Mutating a minibinder against an Endozoicomonas STAS domain protein

The target was a STAS domain-containing protein from Endozoicomonas, possibly just one domain of it. Its site was a mostly helical surface with adjoining loops, and the binder was a helical minibinder of 66 residues.

Target sequence: MVLVFDRLGENGVGSKETISGLFIKGFQESAIMQLERLAPGHFSLNGIVNFDNAVEVESEGRKLLEKDISPDGVLKVSLGNLLKGDSSTLSVCLSWIRLAQDKGGHLCLSDMPEELAALAKVCGIAPILQENSCS

Starting binder: MSEEKVREIAEKLDISPDDVKEAAEKSGNPDGLLALIAALYEESKTEGQLRLVRDFAKEVIDYFLN

The predicted pose of the binder on its target:
């Protein structure tokens, strides 16, 4: 692993002695939601999904997705900003796919991380994800 | 995984054990798929977590059997 730290942004001095006070401020409210609505019908699943948070992620995402579902409509969820996931992530995704189907619409996934796609393949559900992949 | 364990898990999830077994066989990787469902079930501690596992299993059944 090659680590490159540049904690100062534009002036990139590379000091590791920058301390705690500034990092507290960097923990802003901008990243508190896992499923983010980017535009009508277009969403991004962000951050980390695991067994501990999967139910909350699914439930909160369900509320957001329901606002945009329409019969014969398509919801698009990008996984490109998903930093970490496991088998519970697959469960969340399938739950949202079912939600859209139950409402007469369709949900597709895009930008699936390779590690998650590999897990889906070894677990026999890759066809479900391929069927529900955004074109 | 034993057929007895598959039936036990399916009953706890309130799904058909025959349907989940058939769906897993049609997936082409029955051992992997059943192991995934079992792992998700074994990690579940709350009714919400169990609901999520049940929804997962139902989608698998619906996709491969329909």
């Amino acid at each position: 692993m090659v680590l490159v730290f540049d904690r100062l942004g534009e002036n990139g001095v590379g000091s590791k002695e920058t301390i705690s006070g500034l990092f507290i401020k960097g923990f802003q409210e901008s990243a508190i939601m896992q499923l983010e609505r980017l535009a009508p019908g277009h969403f991004s699943l962000n951050g980390i999904v695991n067994f501990d948070n999967a139910v909350e992620v699914e439930s909160e995402g369900r509320k957001l997705l329901e606002k945009d579902i329409s019969p014969d409509g398509v919801l698009k969820v990008s996984l490109g900003n998903l930093l970490k996931g496991d088998s519970s992530t697959l469960s969340v995704c399938l739950s949202w796919i079912r939600l859209a189907q139950d409402k007469g619409g369709h949900l597709c996934l895009s930008d699936m991380p390779e590690e998650l796609a590999a897990l889906a393949k070894v677990c026999g559900i890759a066809p479900i994800l391929q069927e529900n992949s955004c074109s | 995984m034993s057929e007895e364990k598959v039936r036990e898990i399916a009953e706890k999830l309130d799904i058909s054990p025959d349907d989940v077994k058939e769906a897993a066989e049609k997936s082409g990787n029955p051992d992997g798929l059943l192991a995934l469902i079992a792992a998700l079930y074994e990690e579940s501690k709350t009714e919400g977590q169990l609901r999520l596992v049940r929804d997962f299993a139902k989608e698998v059944i619906d996709y491969f059997l329909n």

All structures and effects on binding described here were computed, and none was measured. Each step mutated the best design so far, which I call the parent.

Step 1 was F56→W in binder helix 4, where the phenylalanine lay against target L90, S91, L94 and I125. The variant was predicted to bind far worse and was dropped. It could not be placed reliably on the target, perhaps because this largely hydrophobic patch had room for a phenyl ring but not an indole.

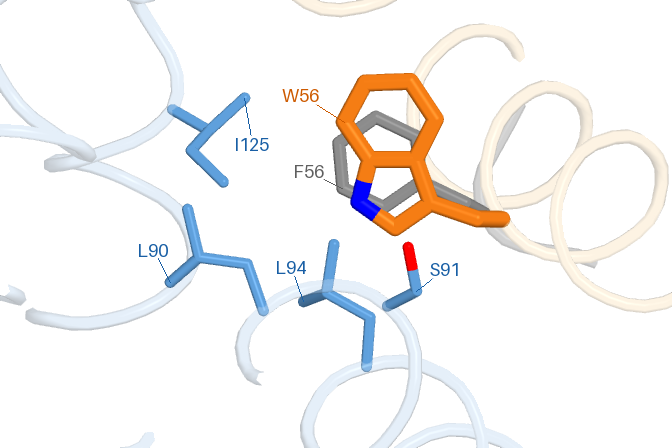
F56→W beside target L90, S91, L94 and I125, with the old side chain gray, the new one orange and target residues blue. Only one of the repeated predictions is pictured each time, with dashes for its possible hydrogen bonds; only those that persist from model to model count as bonds in the text.

Step 2, L52→T, changed a helix 4 leucine that touched target A54, V55 and E58 and hydrogen bonded through its backbone to target S91. It scored far below the parent. No dependable binding geometry emerged, and a short, polar, beta-branched threonine probably could not reproduce the leucine's fit.

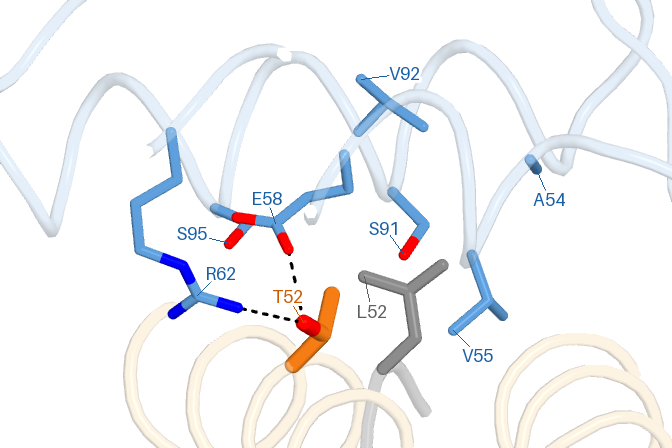
L52→T with target A54, V55, E58 and S91.

Step 3 tried S27→T in binder helix 2, where the serine rested on target G124. The mutation was predicted to be neutral, so the parent stayed. Threonine kept that contact and binder V60 picked up target I128, but the extra methyl apparently added little.

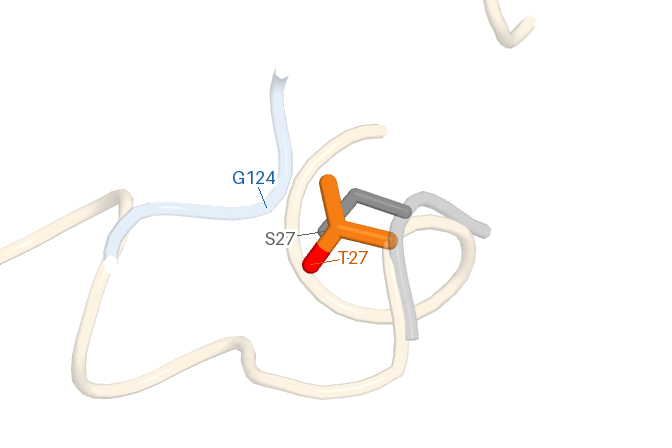
S27→T next to target G124.

Step 4 combined L33→T and K58→E. Binder L33, in helix 3, sat against target C123 and I125, while K58, in helix 4, only grazed target R98. The pair was predicted to bind better and became the parent. T33 hydrogen bonded to the C123 backbone through both its side chain and its own backbone, binder E58 still hardly reached R98, and binder D55 gained a hydrogen bond to target S95. Satisfying the target's backbone and removing a positive charge near its arginine were both plausible benefits, which this step could not separate.

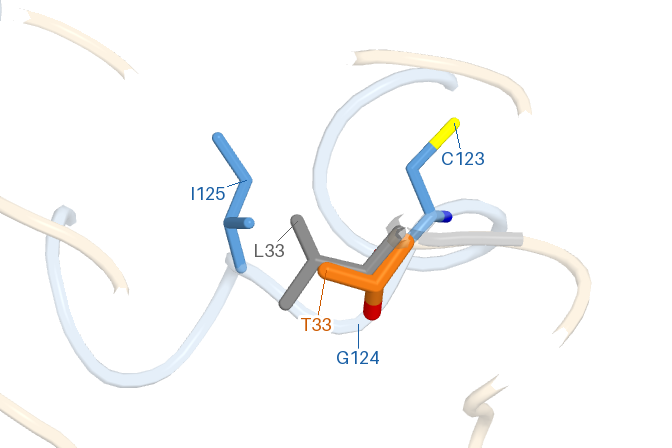
L33→T with target C123, G124 and I125.

Step 5 was E59→I in helix 4. The glutamate contacted target L94, R98 and I128, forming a salt bridge with R98. The variant scored below the parent and was set aside. Isoleucine still touched L94 and R98, and binder Y63 gained a hydrogen bond to target E131. That probably did not repay the loss of the salt bridge, binder D55's bond to target S95 and binder F56's contact with target L90.

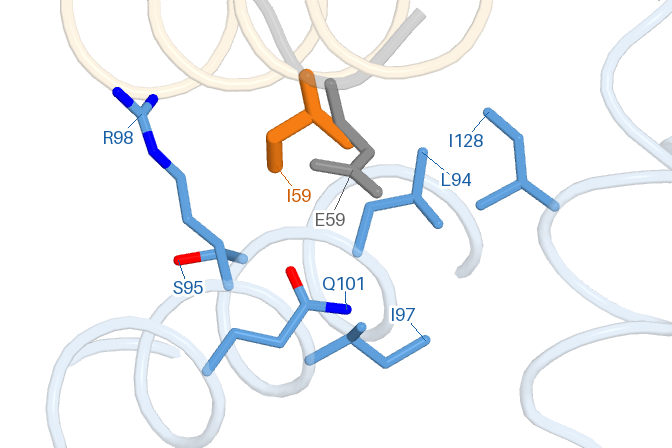
E59→I with target L94, S95, R98 and I128.

Step 6, L52→F, returned to the leucine lying against target A54, V55, E58, S91 and V92. It was predicted to be strongly deleterious. The ring kept those neighbors and reached target F51, but the backbone hydrogen bond to S91 disappeared. Binder Q49, D55 and F56 lost contacts while L36 and L40 gained some, suggesting that the extra bulk shifted how the helices sat.

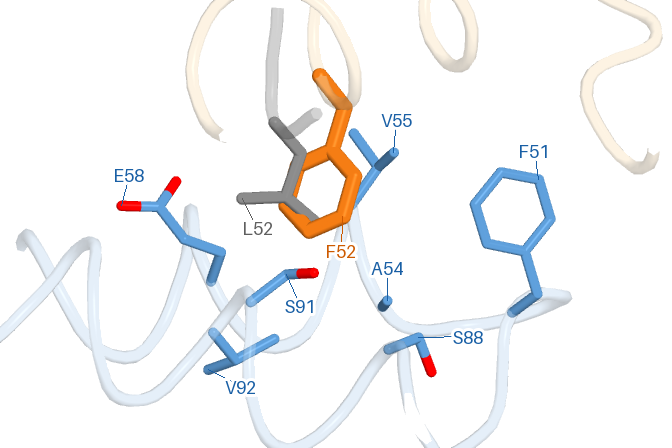
L52→F among target F51, A54, V55, E58, S91 and V92.

Step 7 made E43→H in helix 3, where the glutamate leaned on target F51. This scored above the parent and was carried forward. Histidine touched the same residue, so the contacts alone did not explain the gain, though an imidazole may suit an aromatic neighbor better than a carboxylate does.

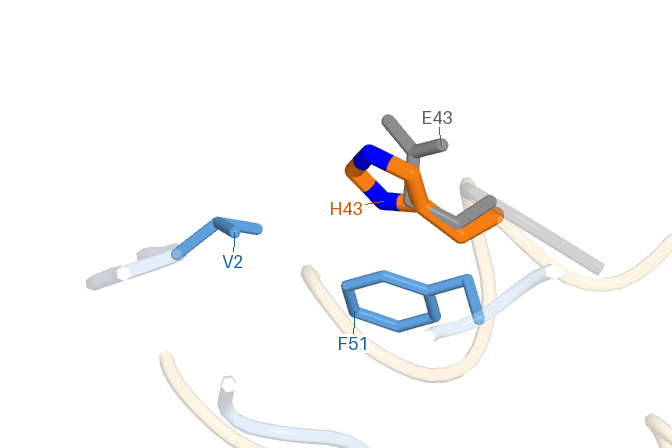
E43→H with target V2 and F51.

Step 8, T33→L, restored the original leucine in place of the threonine bonded to the backbone of target C123. The reversion was predicted to bind worse, and T33 stayed. Leucine touched C123 and kept the bond between backbones, but the side-chain hydrogen bond went, as did binder D55's bond to target S95. Since binder E58 was unchanged, this supported a contribution from threonine itself, likely through its hydroxyl.

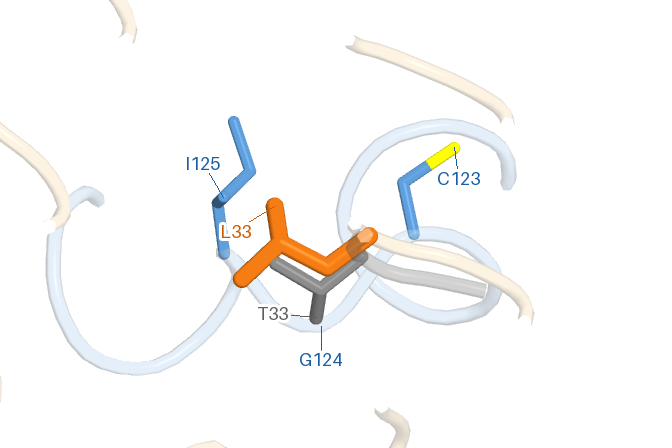
T33→L with target C123, G124 and I125.

Step 9 paired H43→T with R51→E. Binder H43 touched target F51, and binder R51, in helix 4, formed a salt bridge with target E58 while lying near target R62. The pair scored far below the parent. T43 still met F51, but E51 had no lasting partner. Binder L40 also lost target S91, D55 lost S95, and binder E58 lost a salt bridge it had by then formed with target R98. Reversing the charge beside target E58 was a plausible cause, although neither mutation was tested alone.

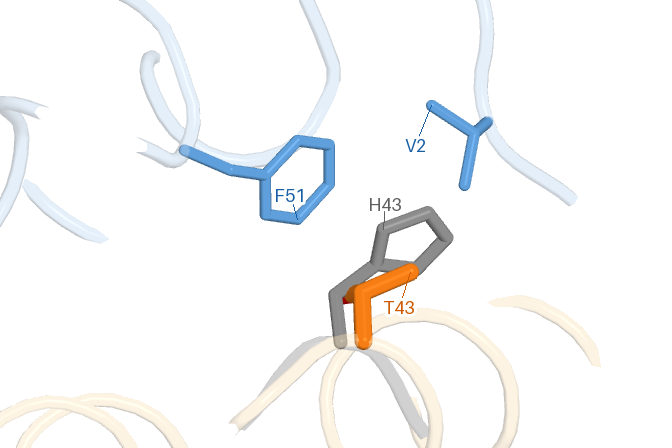
H43→T with target V2 and F51.

Step 10 combined G32→I and E59→K. The helix 3 glycine just brushed target V122 and C123, while the glutamate touched target L94 and paired with R98. This variant was predicted to bind far worse. Its position on the target was uncertain, so crowding by isoleucine and repulsion between lysine and R98 remained guesses.

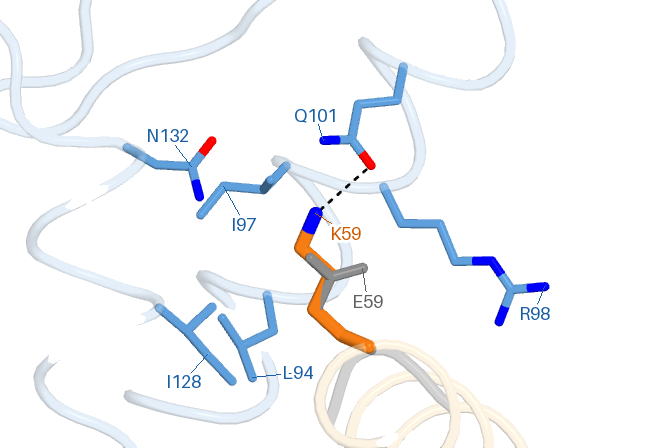
E59→K with target L94, R98 and I128.

Step 11 brought together L40→R and L52→A. Binder L40, in helix 3, contacted target F51, S87 and S91, and L52 covered target A54, V55 and E58. The combination was predicted to be highly deleterious, and no convincing complex was found. Burying a charge and stripping away hydrophobic packing could each have contributed.

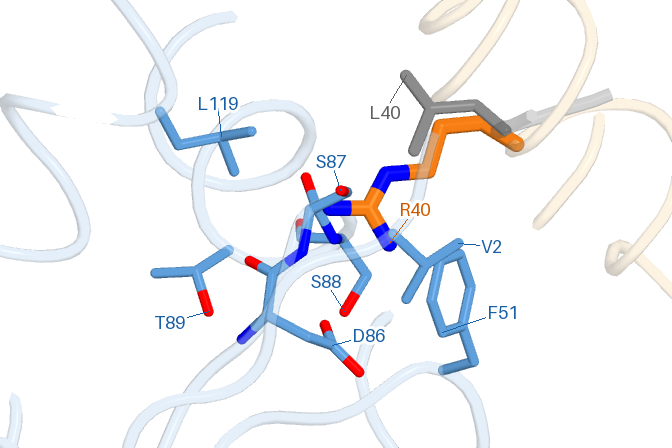
L40→R, laid onto the parent's pose, with target F51, D86, S87 and S88.

Step 12 was A39→E with E59→I. The helix 3 alanine touched target M1, and binder E59 still met target L94 and formed its salt bridge with R98. The pair scored above the parent and replaced it. E39 lay against target F51 and hydrogen bonded to target S87, while I59 contacted L94 and R98. Binder L36 and L40 gained target S87 and S88, respectively, although binder L52, D55 and E58 lost their polar links to the target. Because E59→I alone had scored below an earlier parent, E39 seemed the likelier source of the gain, but the mutations may have depended on each other.

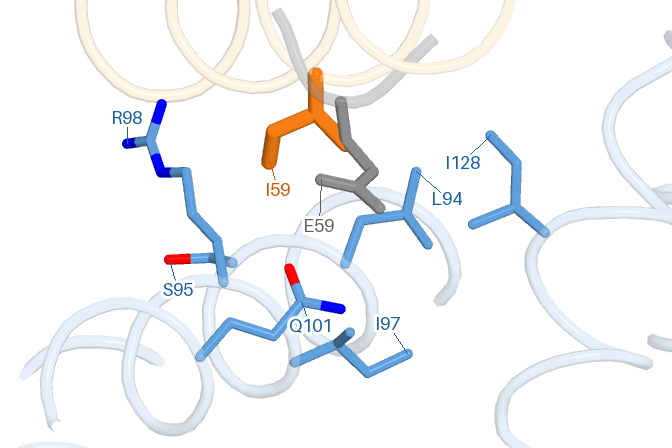
E59→I with target L94, I97, R98 and Q101.

Step 13, E39→Q, swapped the acid touching target F51 and S87 for its amide. It was predicted to bind worse and was not kept. Glutamine preserved both the packing and the hydrogen bond, so the contacts gave no explanation. Possibly the charged group accepted a stronger hydrogen bond.

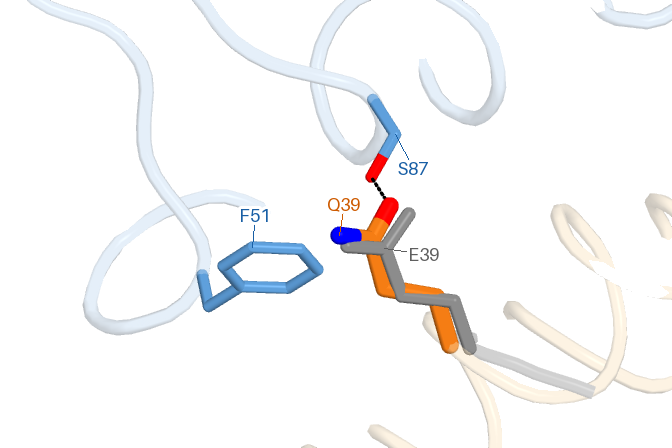
E39→Q with target F51 and S87.

Step 14 tested E47→K at a helix 4 position with no persistent target contact. It scored about level with the parent, which was retained. Lysine found no partner either, consistent with a position outside the interface.

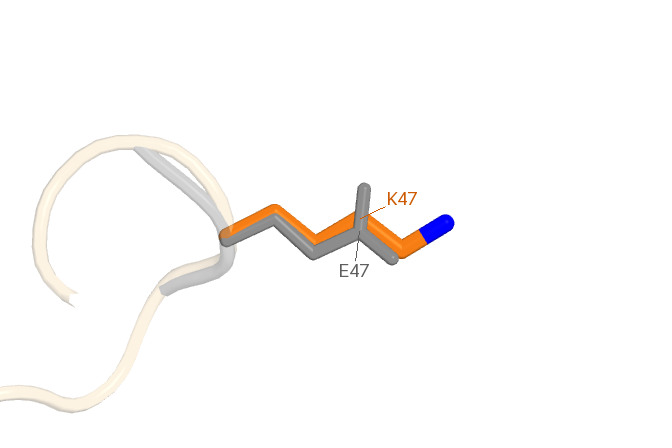
E47→K, with no target residue close enough to draw.

Step 15 combined E47→K with V20→F in helix 2, where neither original residue steadily touched the target. The pair was predicted to be deleterious. Both new side chains stayed off the target, though binder G28 gained a backbone hydrogen bond with target G124 and binder F64 reached target I128. As E47→K alone had been neutral, suspicion fell on the phenylalanine, which may have disturbed the binder's own packing.

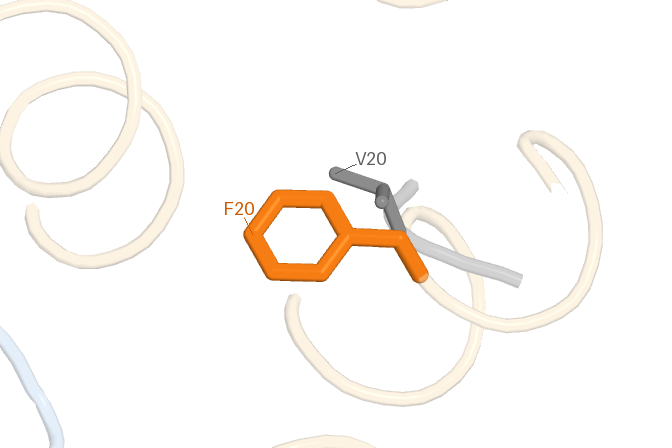
V20→F, with no target residue near enough to show.

Step 16 was L40→W, at the leucine nestled against target F51, S87, S88 and S91. It scored far below the parent. Tryptophan kept all of these but S87, binder L36 also lost S87, and binder E39 lost both F51 and its S87 hydrogen bond. The large ring probably pushed helix 3 out of position, and new polar links from binder G28 and E58 did not compensate.

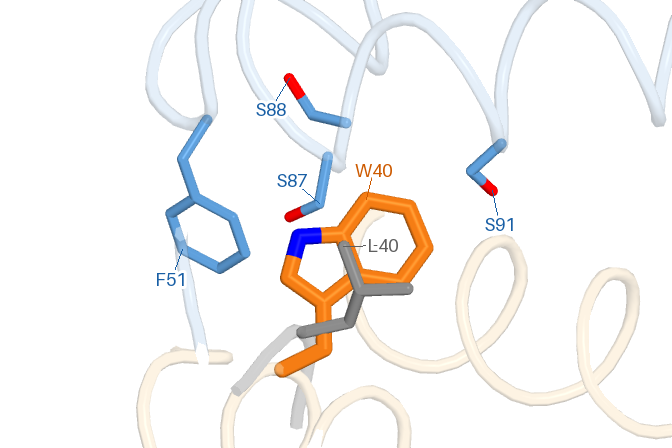
L40→W with target F51, S87, S88 and S91.

The best design overall came from step 12 and carried L33→T, A39→E, E43→H, K58→E and E59→I. It was predicted to bind far better than the starting binder, with a confidently modelled interface.

Final binder: MSEEKVREIAEKLDISPDDVKEAAEKSGNPDGTLALIAELYEHSKTEGQLRLVRDFAEIVIDYFLN

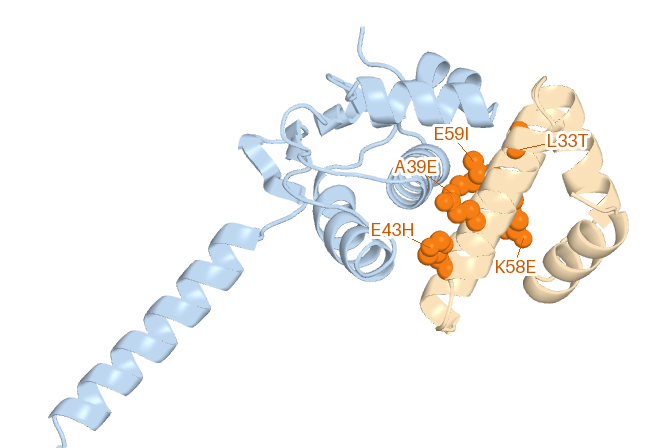
The final complex, with the target pale blue, the binder pale orange and side chains that differ from the start as orange spheres.

For this target, the predictions favored a hydrophobic center of closely matched size: binder L40 against target F51, S87, S88 and S91, L52 against target A54, V55 and E58, and F56 against target L90, L94 and I125. Around it they favored threonine at binder position 33 for the target's C123 backbone, histidine at 43 beside target F51, and glutamate over glutamine at 39 for target S87. Isoleucine at 59, facing target L94 and R98, was favored only when it arrived with E39. Binder N29, Q49 and Y63 supplied further hydrogen bonds but were never varied.

The predictions argued against larger aromatics at binder positions 40, 52 and 56, threonine at 52, and probably extra bulk at 20. Less certainly, since these changes came in pairs, they also disfavored arginine at 40, alanine at 52, isoleucine at 32, and like charges placed opposite target E58 or R98.